# Tuning a nanobody against a bacterial ABM domain protein

The target was a bacterial ABM domain-containing protein: MKDQEITVVYKWTAKAEKGNELKAIYEQVEKQMKENEPGALRVDCFFNESTGVLLVLDLFKDSDALGFHLGTTAAGHFPELLQIAQPGPFLFCGEVPEQLQQAAIGMGLDATFAPKAFGFERSIV

The starting binder was a nanobody of 115 residues: QLQLVESGGGLVQAGGSMRLSCAASRNVFNLTMGWHRQAPGKQRELVAKIWDKYPDYADSVKGRFTISRDNTKNTVYLQMNSLKVEDTAVYYCAARTIMRDLYYWGQGTQVTVSS

Predicted complex (target, then binder):
């Protein structure tokens, strides 16, 4: 089950004085993911006020959940995000099928793909 | 260069169905493909788009229209069901690289829905 999970680590760098707008758009992205994307298991947003960098970590249950997010919620917000921020890079961690990799590249993402090599997860009760 | 050619438009009665086709001059499997429409006196609006196998629709057409693609034929389809008079428009095929703000447009095909 967890060997199908995909993590995406990426950033948006706000243009001058656009940090608050970038955060507000990503609050809407997070809300839409929470409401509409049950395969989006975790979303963490980290913002550096001095640099305007929004760093995002998404965890998807599998590649179909990733593709759904990219094709719906993400694609819907990318045009407005591009007006106020510089995208990327996008780091895709896990088993992303070749067709989906090519589709992400075709969308114009500055994408890097790496399958899992090793790791562990600690459960704390 | 990418050329897009629409076909399948015409006259149809309200409540009817119609299927539009968009033939691409080369492989488009990695692009976002879509249909836009422009009614008389109105601005061009997005109707449906598809990226990979993931479609997305304008609210006004959800449940009535279906976008699909056949990558072996470099062709995108718009199946339009339960047509209404307000669906009357010129329908344009588009190909897009969203992050690069790059569009390719077809010539358009007229769809007329009569009451």
């Amino acid at each position: 089950m967890k060997d199908q999970e995909i993590t995406v680590v990426y950033k948006w760098t706000a243009k001058a004085e656009k940090g608050n707008e970038l955060k507000a758009i990503y609050e809407q992205v997070e809300k839409q993911m929470k409401e509409n994307e049950p395969g989006a298991l975790r979303v963490d947003c980290f913002f550096n006020e001095s640099t305007g960098v929004l760093l995002v970590l998404d965890l998807f249950k599998d590649s179909d959940a990733l593709g759904f997010h990219l094709g719906t919620t993400a694609a819907g917000h990318f045009p407005e995000l591009l007006q106020i921020a510089q995208p990327g890079p996008f780091l895709f961690c896990g088993e992303v099928p070749e067709q989906l990799q090519q589709a992400a590249i075709g969308m114009g993402l500055d994408a890097t793909f790496a399958p899992k090599a090793f790791g562990f997860e600690r459960s704390i009760v | 260069q990418l050329q897009l050619v629409e076909s399948g438009g015409g006259l149809v009665q309200a409540g009817g169905s119609m299927r539009l086709s968009c033939a691409a001059s080369r492989n488009v499997f990695n692009l976002t493909m879509g249909w836009h429409r422009q009614a008389p006196g109105k601005q061009r609006e997005l109707v449906a788009k598809i990226w990979d196998k993931y479609p997305d629709y304008a609210d006004s057409v959800k449940g009535r229209f279906t976008i699909s693609r056949d990558n072996t034929k470099n062709t995108v389809y718009l199946q339009m069901n339960s047509l209404k008079v307000e669906d009357t428009a010129v329908y344009y095929c588009a190909a897009r690289t969203i992050m690069r703000d790059l569009y390719y447009w077809g010539q358009g095909t007229q769809v007329t829905v009569s009451s």

The site was mostly helical, spanning target residues S63 to L82 and Q99 to M107, plus the loop residues G108 and L109. It mixed small residues (G67, G71, A103, G106) with larger hydrophobic ones (F68, F78, L100, M107) and a few polar ones (D64, T72, Q99). Numbering is sequential along each chain and follows no antibody scheme.

All structures and binding effects described here were predicted by computer, and none was measured in a lab. Each trial mutated the best design so far, called the parent, and was compared with it.

## Trial 1: F29R/Y54R

Two aromatic binder residues became arginine. F29 in CDR1 had rested against target Q102, while Y54 in CDR2 had hydrogen-bonded to target D64 and lain against G67 and F68. Computed binding fell sharply, and the model found no reliable placement for the variant. Flexible, charged chains may have been poor substitutes for flat rings, though neither mutation could be blamed individually.

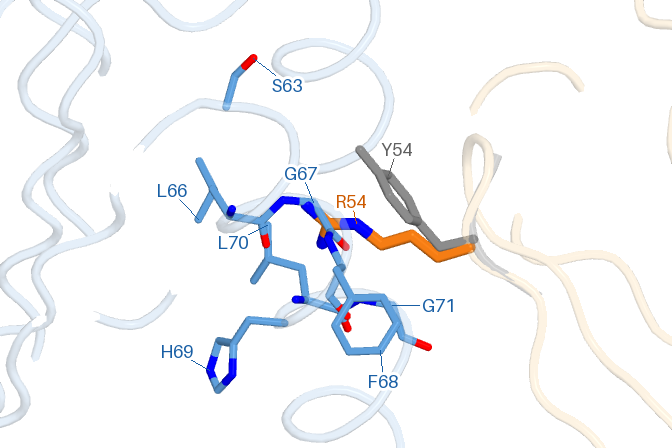
Y54R laid onto the parent's pose near target G67, F68 and L70, with the old side chain gray, the new one orange and target residues blue. Each close-up shows one of several predicted models, with close polar atoms joined by dashes; some don't hold up in repeat predictions, and the text doesn't count them.

## Trial 2: L31I

Binder L31 in CDR1, which only grazed target G106, became isoleucine. The variant was predicted to bind more weakly, and its position on the target was uncertain. So slight a contact explains little, although branching nearer the backbone might have disturbed the loop.

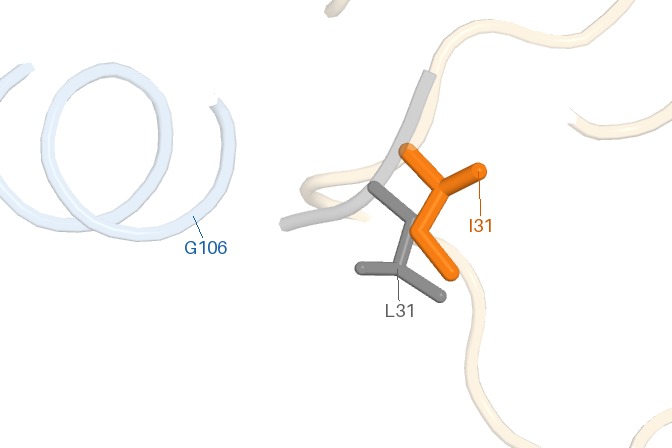
L31I beside target G106.

## Trial 3: M99I

Isoleucine replaced binder M99 in CDR3, which had touched target F78, L82, P87, M107, G108 and L109 and shared a backbone hydrogen bond with M107. The result was a large predicted loss, with no dependable bound structure. Methionine's long, unbranched chain probably reached between these residues in a way that shorter, stiffer isoleucine could not.

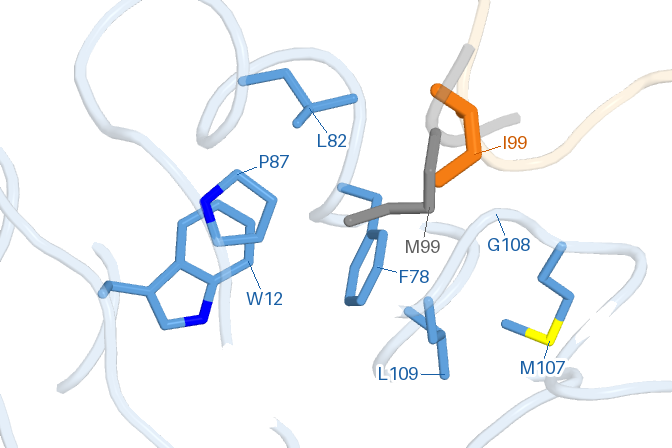
M99I among target F78, L82, P87 and M107.

## Trial 4: D52F

Binder D52 in CDR2, which had hydrogen-bonded to target Q99 and touched A103, became phenylalanine. The modelled interaction got stronger, and this design became the parent. The ring lay against target Q99, L100 and A103. Covering this partly nonpolar patch was likely worth more than the hydrogen bond, especially as burying a charged aspartate means stripping away its water.

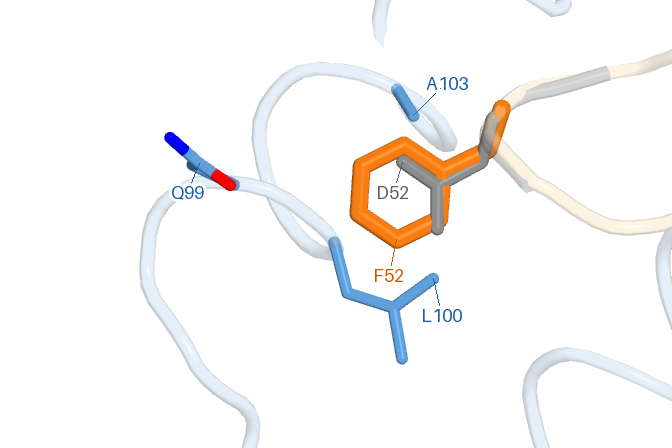
D52F with target Q99, L100 and A103.

## Trial 5: W51F

Phenylalanine took the place of binder W51 in CDR2. The tryptophan had spanned target G67, L70, G71, L100, A103, A104 and M107, and hydrogen-bonded to the backbone of A103. By the model, the variant was far less likely to bind, and no convincing complex emerged. A smaller ring with no hydrogen-bond donor may have suited this spot between helices poorly.

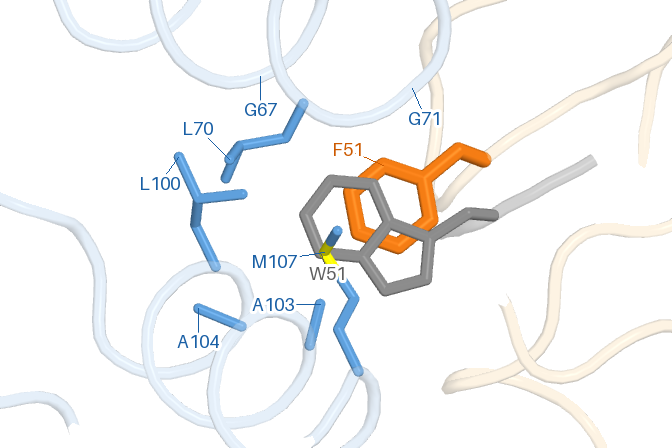
W51F amid target L70, G71, A103 and M107.

## Trial 6: M99I

M99I was tried again, now alongside F52. The binder's methionine had still touched target F78, L82, P87 and M107 through L109, with its backbone bond intact. Computed binding went down, and again the binder could not be placed with confidence. The repeat suggested that side-chain shape mattered here, since both residues are hydrophobic.

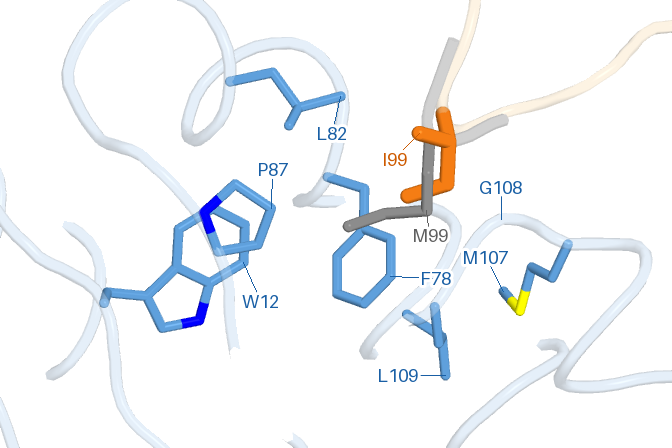
M99I with target F78, L82, G108 and L109.

## Trial 7: N30S/T97R

Binder N30 in CDR1 had sat against target G106, and binder T97 in CDR3 against target M107. Changing them to serine and arginine brought a predicted gain, and both mutations were carried forward.

S30 still touched target G106, while R97 lay along G106 and M107 and hydrogen-bonded to the G106 backbone. Binder F29 also reached target Q99 and binder I98 reached target P79, though binder D56 left target T72. Arginine is well suited to reaching exposed backbone carbonyls, which may explain the gain, but the two mutations were never separated.

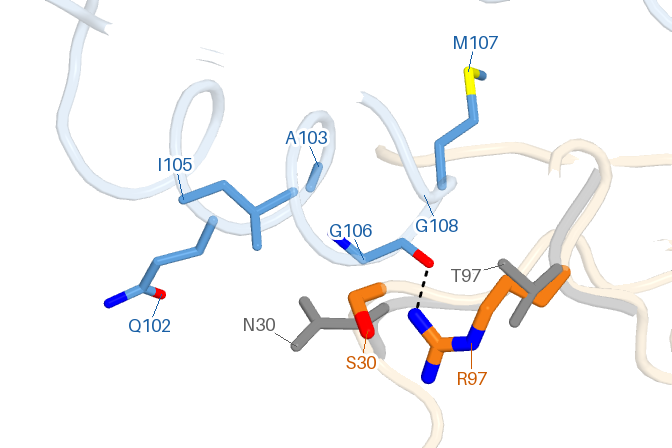
N30S/T97R near target I105, G106 and M107.

## Trial 8: F52W

Binder F52, lying against target Q99, L100 and A103, was enlarged to tryptophan. The modelled interaction got weaker, so F52 stayed. W52 traded target Q99 for G67, and binder Y54 lost its hydrogen bond to target D64, although new bonds formed to the target backbone at F68, I105 and M107. The bulkier ring may have pushed its neighbours into a less favorable arrangement.

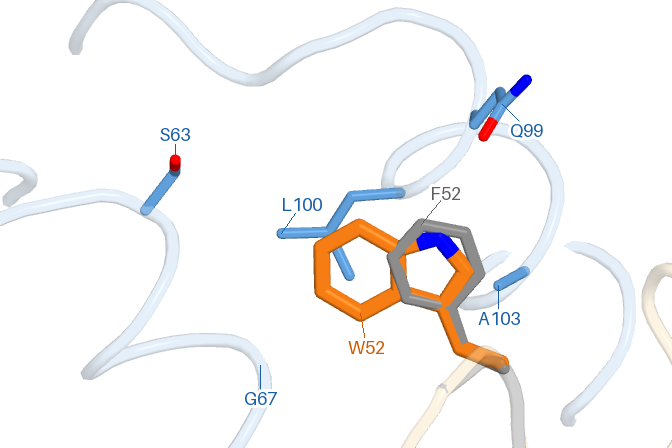
F52W with target G67, Q99, L100 and A103.

## Trial 9: S30T/Y54R

Threonine replaced binder S30, next to target G106, and arginine replaced binder Y54, which had bonded to target D64 and covered G67 and F68. This pair was predicted to bind much more weakly and gave no trustworthy pose. Both variants containing Y54R had now fared badly, hinting that arginine fitted poorly despite the nearby acid, but each carried a second mutation.

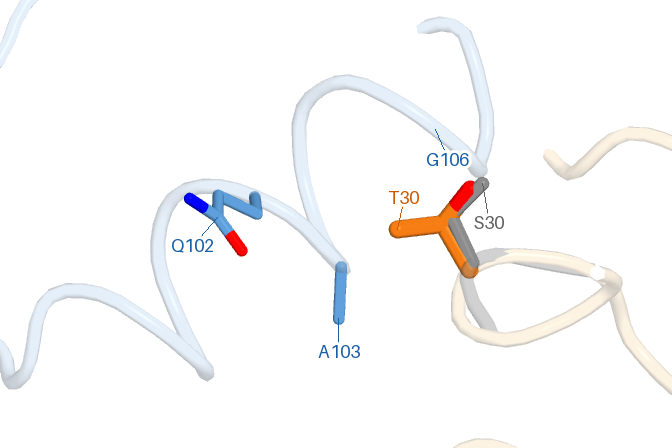
S30T laid onto the parent's pose near target Q102, A103 and G106.

## Trial 10: T32L

Binder T32 in CDR1, which had no consistent contact with the target, became leucine. Computed binding went up, making this the new parent.

L32 only brushed target G71 and A75. Elsewhere, binder Y54 settled against target D64 and binder D56 against target F68 and T72. Binder W51 and R97 lost their hydrogen bonds to the target backbone, and binder F29 left target Q99. These mixed changes offer no clear explanation, though leucine may have helped seat the neighbouring loops.

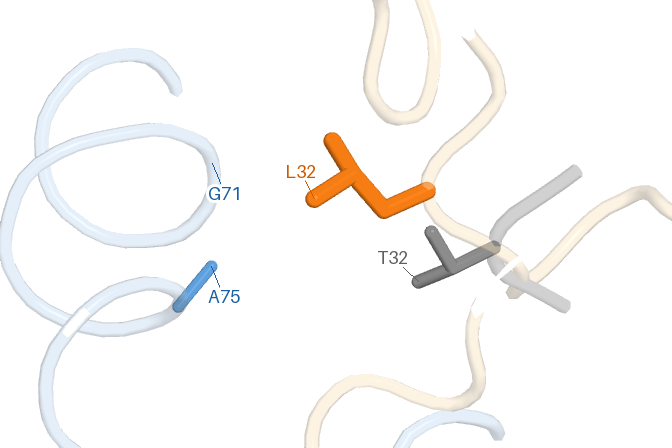
T32L beside target G71 and A75.

## Trial 11: F52V

Valine replaced binder F52 and its ring over target Q99, L100 and A103. Predicted binding was about the same, and the parent was kept. V52 touched only target Q99. Considering aspartate and tryptophan too, this position seemed to prefer a nonpolar side chain of modest bulk, with or without a ring. Binder Y54 again lost its bond to target D64, so that loss alone probably did not explain trial 8.

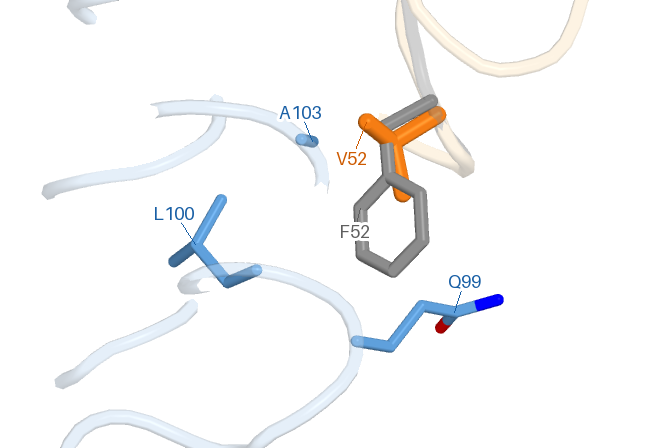
F52V with target Q99, L100 and A103.

## Trial 12: K49Q/Y54H

In the binder's CDR2, K49 had skimmed target G71 and T72, while Y54 had touched target D64, G67 and F68 and hydrogen-bonded to D64. Swapping them for glutamine and histidine produced a large predicted loss.

Q49 grazed only target G71. H54 kept the tyrosine's neighbours but bonded to the backbone of target F68 instead of to D64. Histidine's smaller, more polar ring may have covered the helix less well, but removing the lysine could also have contributed.

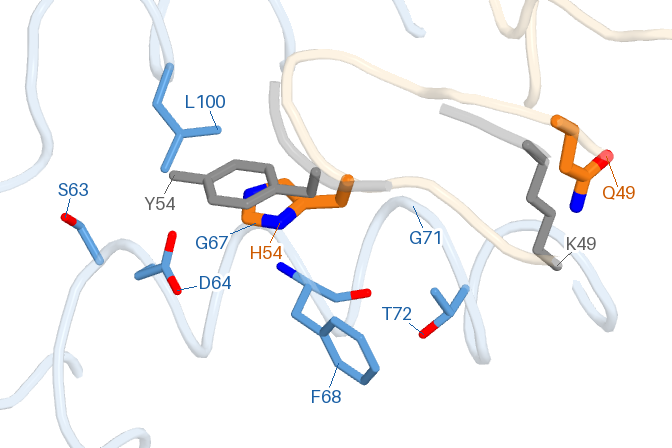
K49Q/Y54H near target D64, F68, G71 and T72.

## Trial 13: W51Y

Binder W51, stretching from target G67, L70 and G71 to L100, A103, A104 and M107, became tyrosine. The modelled interaction hardly changed, and W51 was retained. Y51 touched just target L70, G71 and M107, and binder F29 and S30 lost contacts too. A salt bridge from binder K53 to target D64, and contact between binder M99 and target M107, may have compensated.

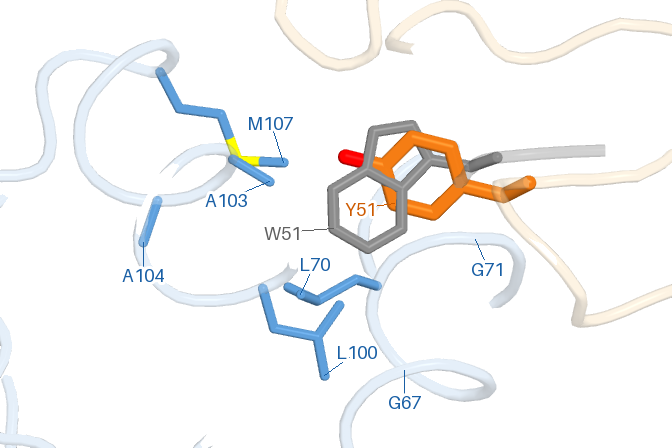
W51Y amid target L70, G71, A103 and M107.

## Trial 14: D101A

Binder D101 in CDR3, resting on target P79, was trimmed to alanine. The variant was predicted to bind more tightly and became the parent. A101 touched the same proline, so the contacts alone did not explain the gain. Proline's nonpolar ring offers a carboxylate no partner, and a methyl group was plausibly easier to bury against it.

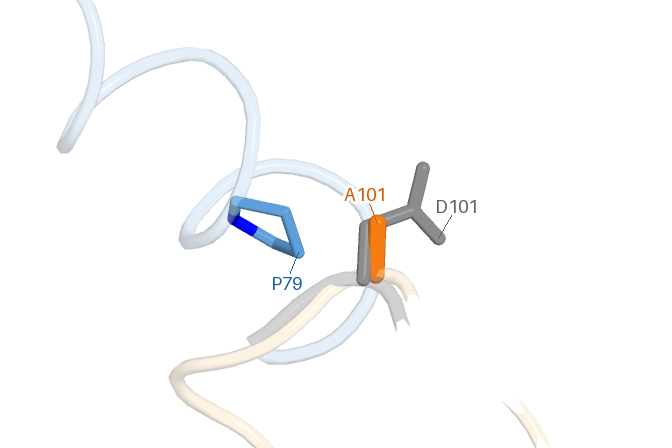
D101A beside target P79.

## Trial 15: F29V/I98L

Valine replaced binder F29, which had covered target Q102 and A103, and leucine replaced binder I98 in CDR3, which had nestled among target A75, F78 and M107. Computed binding dropped steeply.

V29 made no lasting contact, whereas L98 kept the isoleucine's partners. Among other shifts, binder M99 left target L82 and binder A101 left target P79. The missing ring, a reshaped CDR3 or both could have been responsible.

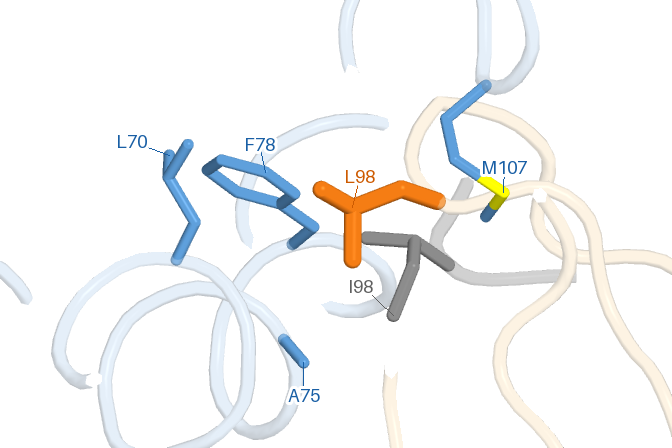
I98L among target L70, A75, F78 and M107.

## Trial 16: D56G

Binder D56 in CDR2, which had leaned on target T72, became glycine. By the model, this design was less likely to bind. G56 scarcely reached T72, although binder K49 gained a bond to that residue's backbone and binder K53 a salt bridge to target D64. Losing the side chain's contact while making the loop more flexible may have outweighed those additions.

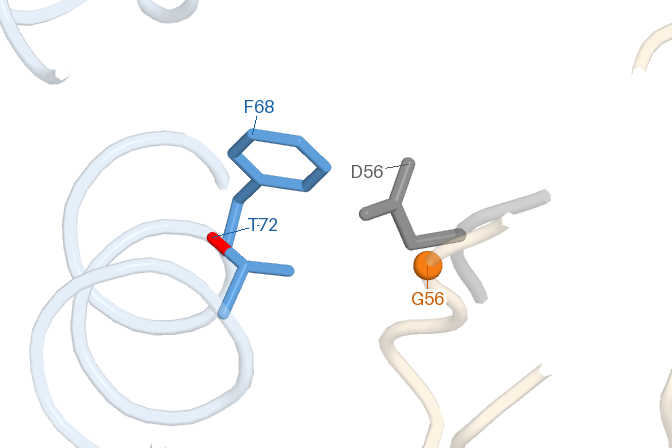
D56G near target F68 and T72.

## Trial 17: W51F

W51F was repeated on the current parent, where the binder's tryptophan had still spanned target G67, L70, G71, L100, A103, A104 and M107. The outcome was a predicted loss. F51 touched only target L70, G71 and M107, just as the tolerated tyrosine had, so reduced coverage was not the whole story. The polar group that tryptophan and tyrosine each carry may have mattered, although tyrosine showed no hydrogen bond to the target.

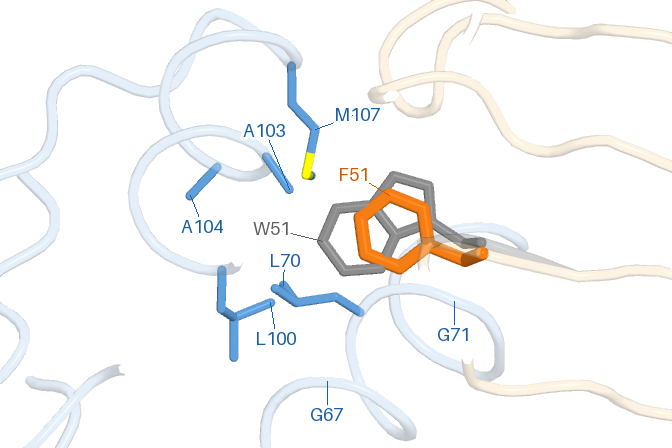
W51F with target L70, G71, L100 and M107.

## The resulting design

The best design came from trial 14 and carried N30S/T32L/D52F/T97R/D101A. It had a confidently modelled interface and was predicted to bind far more tightly than the starting nanobody.

Its sequence was: QLQLVESGGGLVQAGGSMRLSCAASRNVFSLLMGWHRQAPGKQRELVAKIWFKYPDYADSVKGRFTISRDNTKNTVYLQMNSLKVEDTAVYYCAARRIMRALYYWGQGTQVTVSS

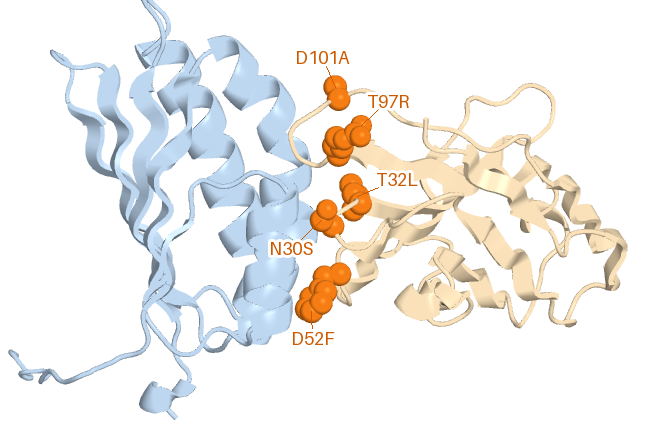
The whole final complex, with the target pale blue, the binder pale orange and the side chains that differ from the start as orange spheres.

## What this target wants

The predictions favor a largely hydrophobic interface carried by CDR2 and CDR3. In the binder's CDR2, that means tryptophan or tyrosine at 51, between the target's helices, and a moderate nonpolar residue such as phenylalanine or valine at 52. In CDR3, it means methionine at 99, reaching target F78 and L82, and a small neutral residue at 101, beside target P79. Leucine at binder position 32 and aspartate at 56 are also preferred.

Binder F29, Y54 and I98 look worth keeping, as does the S30/R97 pair, though that evidence comes only from double mutations.

The predictions argue against phenylalanine at binder position 51, aspartate or tryptophan at 52, glycine at 56, and isoleucine at 31 or 99. Several of those swaps look conservative, so chemical similarity is a poor guide here unless the shape also fits.